# Replacements in a nanobody against an RNase H type-1 domain-containing protein

The starting design is a 120-residue nanobody that sits across the strands of an RNase H type-1 domain-containing protein and reaches the neighbouring helices and loops.

Target sequence: MIKVYIDASTKGNPGPSGGGILIIHENKQEQLTVPLSDGSNHQAEFEVFLKTLEILKEKGWVNETILCYSDSKVLVSTIDKNHTNNESFSSLLYEIQQLLAQFHLLILQWIPESKNKGADNLARQALQKQLNP

Starting nanobody: EVQLVESGGGLVQAGGSLRLSCAASGFTSERKVFTWYRQAPGKEREWVAAILSPDRTKYADSVKGRFTISRDNSKNTVYLQMNSLKPEDTAVYYCNVLSIDPDGVVDRYWGQGTQVTVSS

Computed backbone of the complex, before any changes:
């Protein structure tokens, strides 16, 4: 089983964004910062999830059981319902759906912010890189 | 006590159908992810199907189009409708639950299994 924690950090709403990804596999941690597009807080959460799926696929882990944690209720509920009426998410959701179809068992689970501090710290580091290139 | 009870297995001729049930009890978590696995004699246990949400189901390529996973939340029960059965579907079928608490702590539980035998 692979555990992944994701978070996004945005300056303003909308504004510059950075993503944090913490991967736990076989008791090893991998800490990643990723650049995100400028956008709303919610768009940033969708984009970091999309980039997470791309990274997990590149690692060759599509046949693994993956538990991906997010503190975004909007992201988690949208993925669980597999649909959005919000046009600002529809393109990101479509790309996410295409990647998710390639995974055997990837579960996106909501957790409180207090349980997601590692990914939050990485997201803030990623945002600082965006602000100070 | 957490219990998973599979039922609905049996002997069926090739081309026939069976419906497996997995009744879950004793869980206190709000989220359960149900998965069916199967194990044929001399083989490793293999993933068959999962229901991640009411609108998200997944299937192994070998059963896609023939098997349908579904869930009745009011009964805390998951079903596997198996149509167009083949001799290679012969296995012990296991219900699996990932139980995820509000803090994201995950536990895995297995049922006892139910035998499915498909004769040619």
């Amino acid at each position: 089983m692979i555990k992944v924690y994701i978070d996004a950090s945005t300056k303003g709403n909308p504004g510059p964004s950075g993503g944090g990804i913490l991967i736990i596999h076989e008791n090893k941690q991998e800490q990643l910062t990723v650049p995100l597009s400028d956008g709303s807080n919610h768009q940033a959460e969708f984009e970091v999830f999309l980039k997470t799926l791309e990274i997990l696929k590149e690692k060759g882990w599509v046949n693994e059981t993956i538990l991906c944690y997010s503190d975004s209720k909007v992201l988690v509920s949208t993925i669980d319902k597999n649909h959005t009426n919000n046009e600002s998410f529809s393109s990101l959701l479509y790309e996410i759906q295409q990647l998710l179809a390639q995974f055997h068992l990837l579960i996106l689970q909501w957790i409180p912010e207090s349980k997601n501090k590692g990914a939050d710290n990485l997201a803030r580091q990623a945002l600082q890189k965006q602000l100070n290139p | 006590e957490v219990q998973l009870v599979e039922s609905g297995g049996g002997l069926v001729q090739a081309g026939g159908s069976l419906r497996l049930s997995c009744a879950a009890s004793g869980f206190t978590s709000e989220r359960k992810v149900f998965t069916w696995y199967r194990q044929a004699p001399g083989k490793e246990r293999e993933w068959v199907a999962a229901i991640l949400s009411p609108d998200r189901t997944k299937y192994a390529d070998s059963v896609k189009g023939r098997f349908t996973i579904s869930r009745d939340n009011s009964k805390n029960t998951v079903y596997l409708q198996m149509n167009s059965l083949k001799p290679e579907d012969t296995a012990v079928y296991y219900c699996n639950v990932l139980s995820i608490d509000p803090d994201g702590v995950v536990d895995r539980y297995w049922g006892q299994g139910t035998q499915v035998t498909v004769s040619s």

Numbering runs sequentially along each chain, not by an antibody scheme. All structures and binding effects here come from computation rather than experiment.

In CDR1, R31 forms a salt bridge with target D80 and hydrogen bonds with target Q109 and the L108 backbone. In CDR2, L52 rests on target L105 and I107, while K58 hydrogen-bonds to the target backbone at L100, A101 and F103. CDR3 meets target M1, L67, Y69, Q109 and K115. This design is the first running best, and each step modifies whichever design holds that place.

## Step 1: D to L at position 103

What does removing this CDR3 charge do?

Prediction: Computed binding is about unchanged, and the replacement is not kept. Leucine touches target P112 instead of K115, perhaps an even trade.

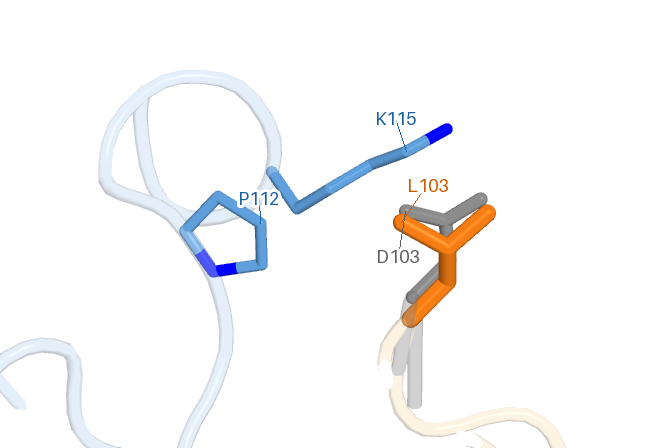
D to L at position 103, with the old side chain gray, the new one orange, and target P112 and K115 blue. Dashes in these pictures mark polar contacts in a single prediction; the text goes by what most predictions agree on, which may be fewer bonds.

## Step 2: K to T at position 58

How does a short polar residue fare here in CDR2?

Prediction: It underperforms greatly in silico. Threonine probably cannot reach the target backbone that lysine bonds to. It meets target T65 in a shifted pose, and binder S53 leaves target D80.

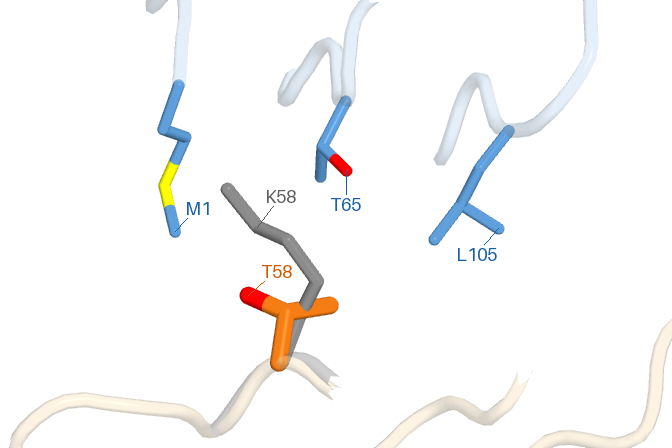
K to T at position 58 near target M1, T65 and L105, the old binder overlaid on the new pose.

## Step 3: I to T at position 100

What follows from making this CDR3 residue polar?

Prediction: The predicted effect is strongly negative. Isoleucine lies against target Q109, and its nonpolar bulk may matter, but the variant has no reliable pose to inspect.

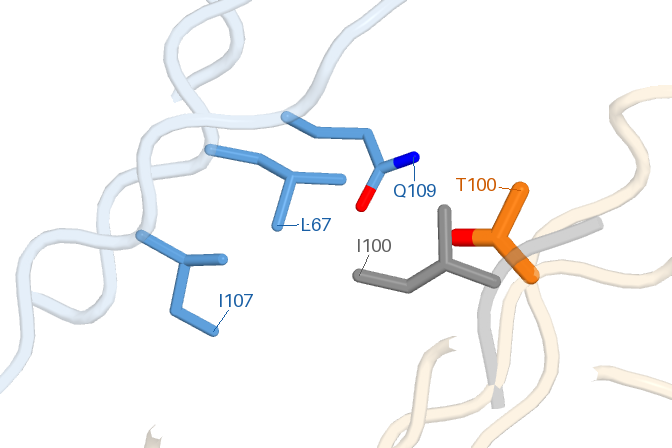
I to T at position 100, overlaid on the earlier pose near target L67, I107 and Q109.

## Step 4: L to V at position 98

What if this CDR3 side chain loses a carbon?

Prediction: Predicted binding is much weaker. Leucine only grazes target M1, T65, L105 and I107, yet may fill useful space. Valine makes no lasting contact, and binder L52 loses target I107.

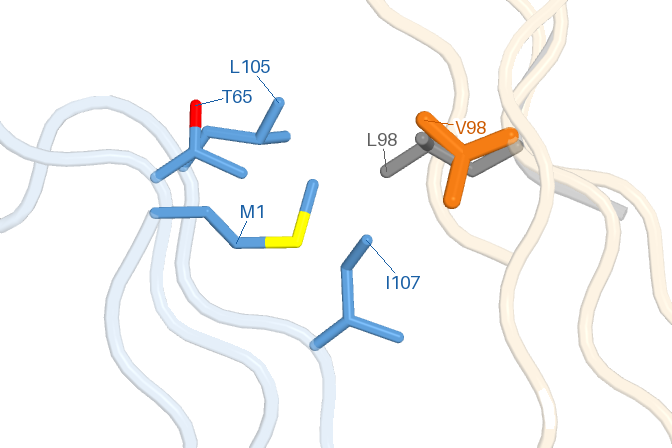
L to V at position 98, with target M1, T65, L105 and I107.

## Step 5: R to H at position 31, D to T at position 103, G to A at position 104

How do these CDR1 and CDR3 replacements combine?

Prediction: They are predicted to destabilize the complex. All three positions disengage, giving up the salt bridge to target D80 among other contacts. The pose shifts and CDR3 finds new contacts, apparently insufficient ones. No single replacement can be blamed.

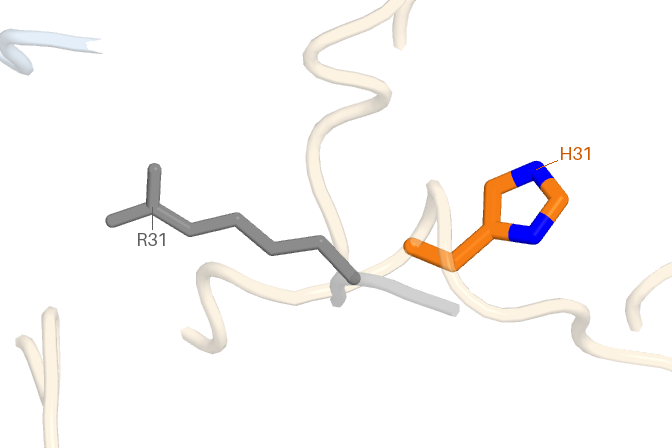
R to H at position 31, the old binder overlaid on the new pose.

## Step 6: S to L at position 53

What happens when this CDR2 residue turns hydrophobic?

Prediction: The predicted effect is neutral, so serine stays. Its hydrogen bond to the target D80 backbone disappears, but binder P54 now touches that residue and binder R56 bonds to the target I79 backbone, possibly compensating.

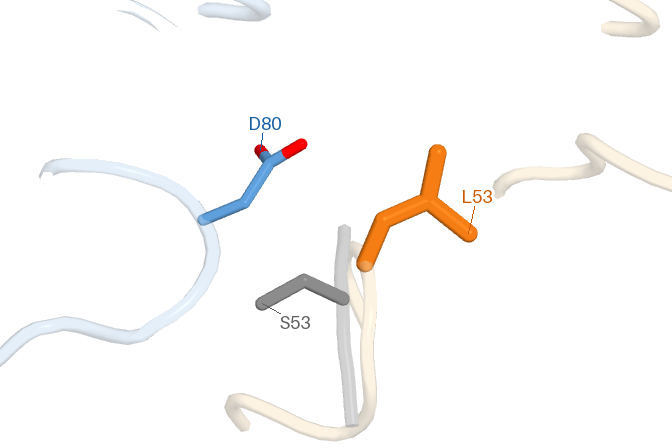
S to L at position 53, beside target D80.

## Step 7: V to K at position 106

How does a positive charge fare here in CDR3?

Prediction: Predicted binding is weaker. Valine covers target M1 and L67, a nonpolar patch that probably suits lysine poorly. Lysine finds no stable partner, the pose moves, and binder G104 loses its bond to target Y69.

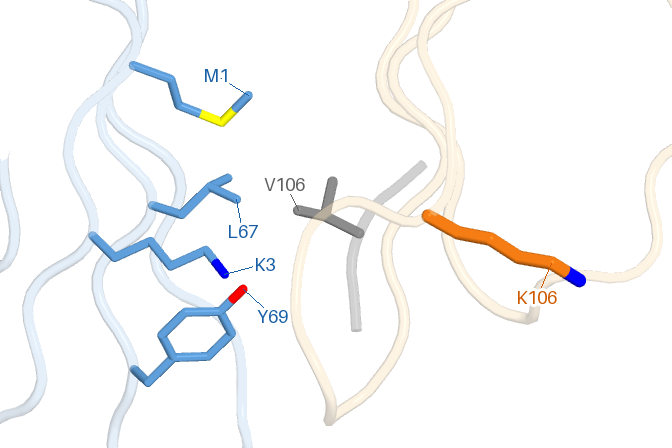
V to K at position 106, with target M1, K3, L67 and Y69.

## Step 8: L to G at position 98

What does removing this side chain do?

Prediction: It is predicted to destabilize the complex severely. No dependable pose emerges. As with valine, the result suggests that bulk is needed beside target M1 and I107.

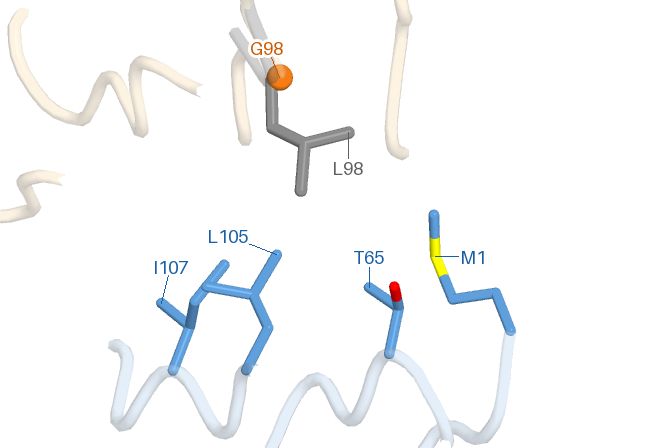
L to G at position 98, overlaid on the earlier pose near target M1, T65, L105 and I107.

## Step 9: K to Y at position 58

How does an aromatic ring compare with lysine?

Prediction: Tyrosine underperforms by a wide margin in silico. Its rigid ring may not fit where lysine meets the target backbone, though the pose is too uncertain to tell.

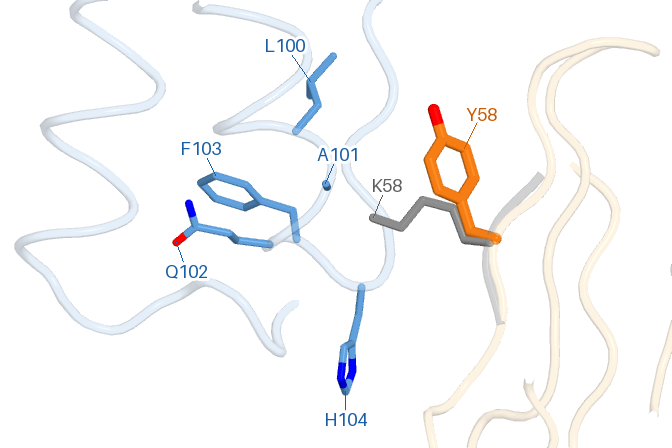
K to Y at position 58, overlaid on the earlier pose near target L100 through H104.

## Step 10: L to F at position 52

What does a larger hydrophobic residue do in CDR2?

Prediction: The predicted effect is negative. Phenylalanine still meets target L105 and I107, but binder R56 loses target N82. The extra bulk may disturb its neighbours.

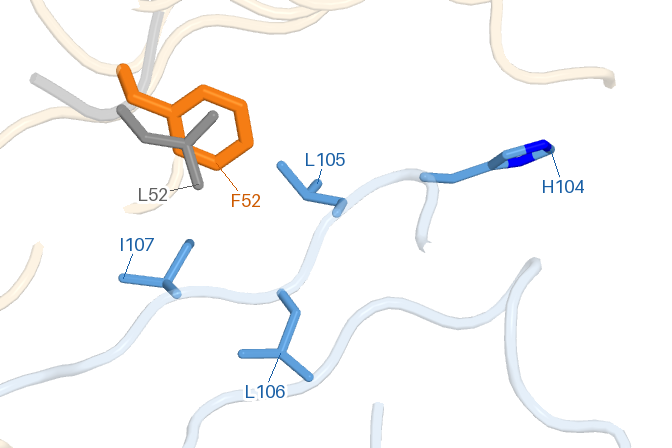
L to F at position 52, with target H104 through I107.

## Step 11: R to S at position 56

What if this long CDR2 residue is shortened?

Prediction: Predicted binding weakens. Arginine lies along target I79, D80 and N82, whereas serine holds none of them. The pose shifts and binder R31 loses its salt bridge, suggesting that R56 braces the surrounding interface.

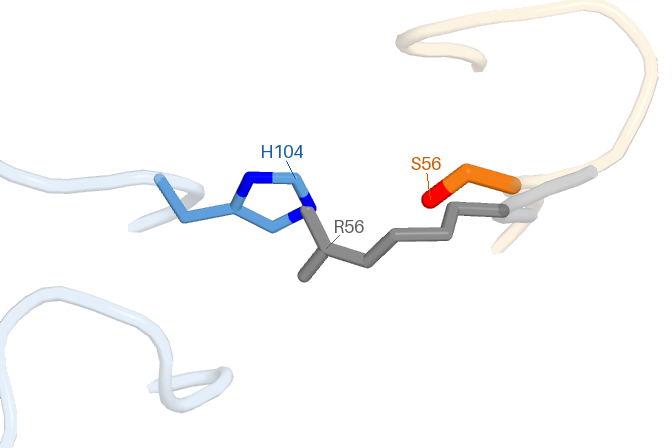
R to S at position 56 near target H104, the old binder overlaid on the new pose.

## Step 12: G to D at position 104

How does an acid compare with glycine in CDR3?

Prediction: The two perform alike in silico, and glycine stays. Its backbone bond to target Y69 gives way to packing there and to hydrogen bonds with target K3 and Y5, while binder D103 loses target K115. New bonds need not bring a net gain.

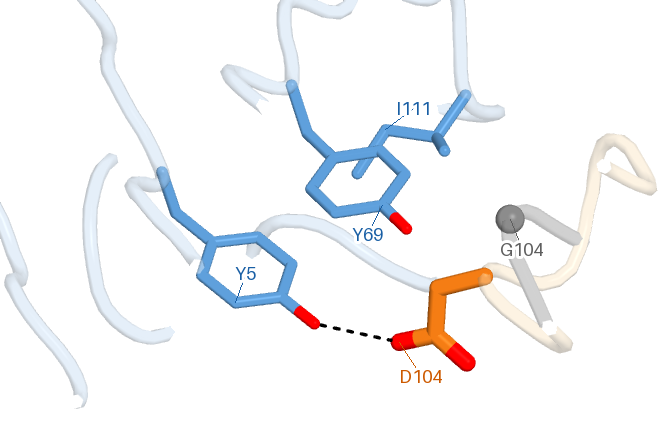
G to D at position 104, with target Y5, Y69 and I111.

## Step 13: A to L at position 50

What does enlarging this CDR2 residue do?

Prediction: The variant underperforms in silico. Leucine presses on target L105, which alanine only brushes, and binder D103 loses target K115. These contacts do not clearly explain the result.

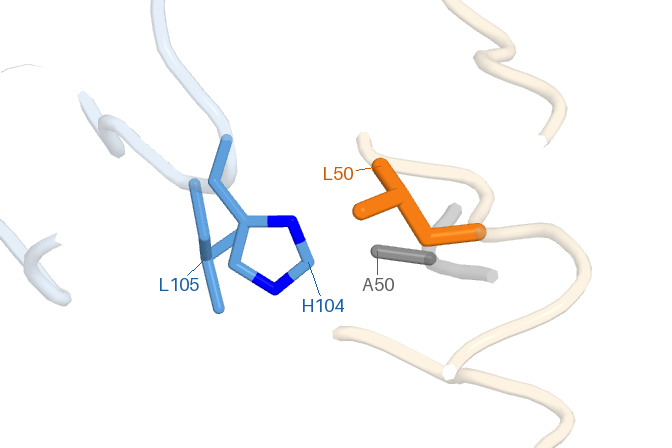
A to L at position 50, with target H104 and L105.

## Step 14: L to I at position 52

What if the side chain's branch point moves?

Prediction: Predicted binding is stronger, making this the running best. Both isomers contact target L105 and I107, so the partners alone do not explain it. Isoleucine's shape may fit that strand better than leucine's or phenylalanine's.

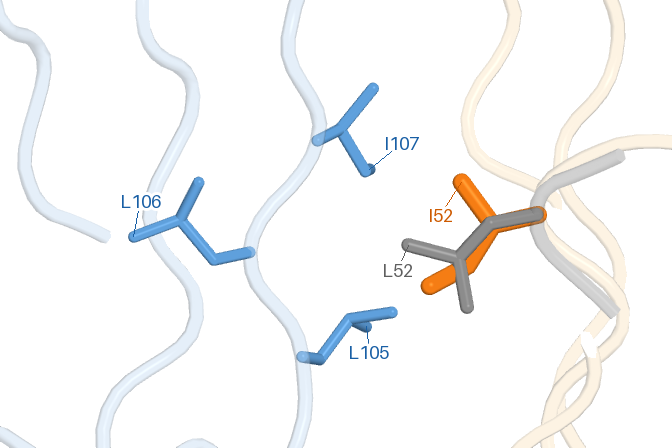
L to I at position 52, with target L105, L106 and I107.

## Step 15: K to N at position 58

How does a neutral amide compare with lysine?

Prediction: Asparagine outperforms it in silico and joins I52 in the running best. It keeps the bonds to the target backbone at L100 and F103, while binder D55, R56 and I100 gain contacts. A compact amide may supply these bonds with a geometry that threonine and tyrosine lack.

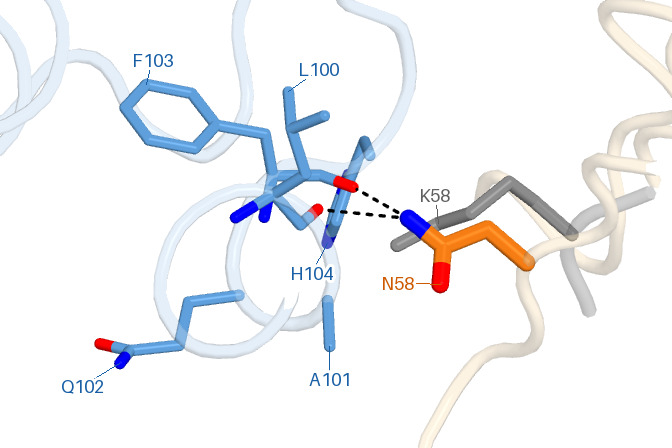
K to N at position 58, with target L100 through H104.

## Step 16: N to I at position 58, G to V at position 104, R to L at position 108

What do three hydrophobic replacements in CDR2 and CDR3 do together?

Prediction: The predicted effect is large and negative. Hydrogen bonds vanish at each site: to the target L100 and F103 backbone, to target Y69 and to target T65, respectively. Binder D103 gains a salt bridge with target K115, but the losses likely outweigh it. Their separate costs are unknown.

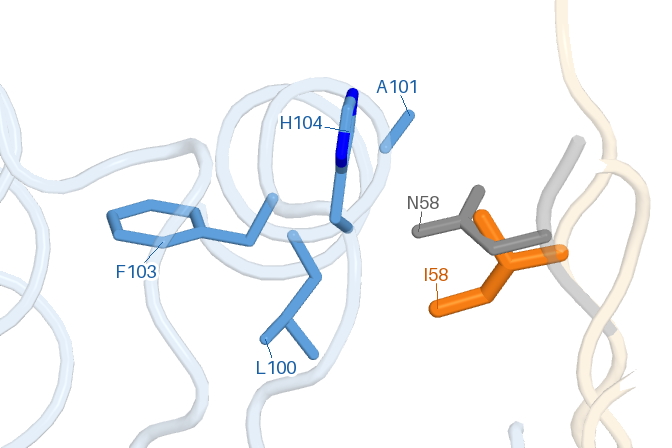
N to I at position 58, with target L100, A101, F103 and H104.

## Step 17: K to L at position 32, L to I at position 98, V to P at position 106

What do these three replacements in CDR1 and CDR3 do together?

Prediction: They are predicted to stabilize the complex, and all enter the running best. Binder I98 settles against target M1 and I107, which leucine only skims. Binder P106 covers target M1, K3 and L67, where valine by now holds just M1. Binder D103 gains a salt bridge to target K115, while position 32 has no lasting contact before or after. Closer nonpolar packing is a plausible cause, but no replacement is tested alone.

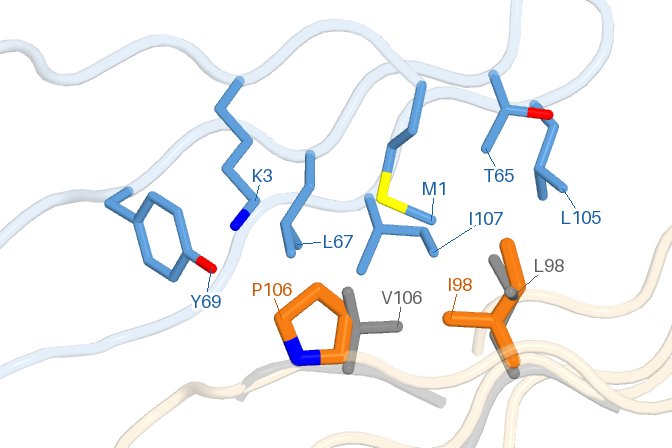
V to P at position 106 and L to I at position 98, with target M1, K3, L67 and I107.

## Step 18: R to Y at position 31

How does an aromatic residue fare here in CDR1?

Prediction: Predicted binding is far weaker, so arginine stays. Tyrosine merely brushes target Q109, losing the salt bridge to target D80 and the hydrogen bonds to target L108 and Q109. The site seems to need arginine's charge and reach.

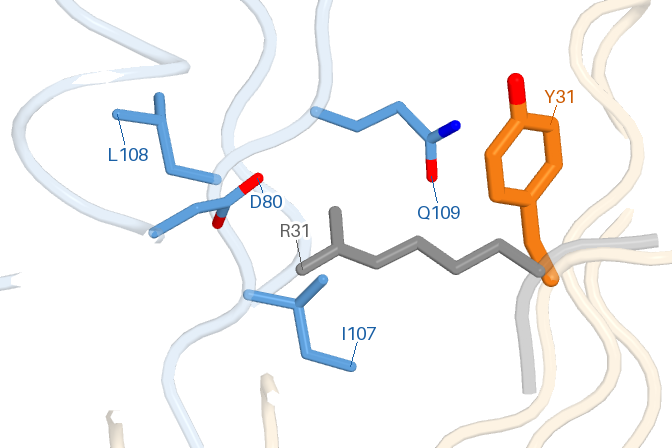
R to Y at position 31, with target D80, I107, L108 and Q109.

## The final design and what the target wants

The design from step 17 is the overall best. Carrying L32, I52, N58, I98 and P106, it far outperforms the start in silico, with a confidently predicted interface.

Final nanobody: EVQLVESGGGLVQAGGSLRLSCAASGFTSERLVFTWYRQAPGKEREWVAAIISPDRTNYADSVKGRFTISRDNSKNTVYLQMNSLKPEDTAVYYCNVISIDPDGVPDRYWGQGTQVTVSS

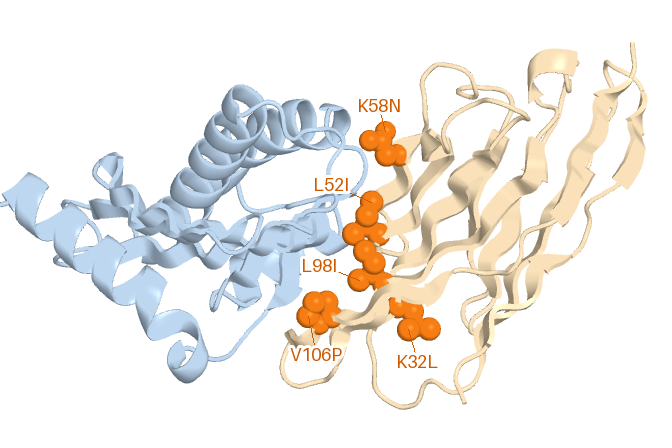
The final complex, with the target pale blue, the binder pale orange, and side chains that differ from the start as orange spheres.

The predictions favor well-fitted aliphatic side chains over target M1, L67, L105 and I107: isoleucine at binder positions 52 and 100 and, as part of a combined change, I98 and P106. Around that patch, they favor binder R31 pairing with target D80, binder R56 lying along target I79 and N82, and binder N58 bonding to the target backbone near F103. Binder positions 53, 103 and 104 tolerate the single replacements tried.

In the binder, the predictions argue against shrinking positions 56, 98 or 100, enlarging 50 or 52, placing lysine at 106, giving up arginine at 31, or putting threonine or tyrosine at 58.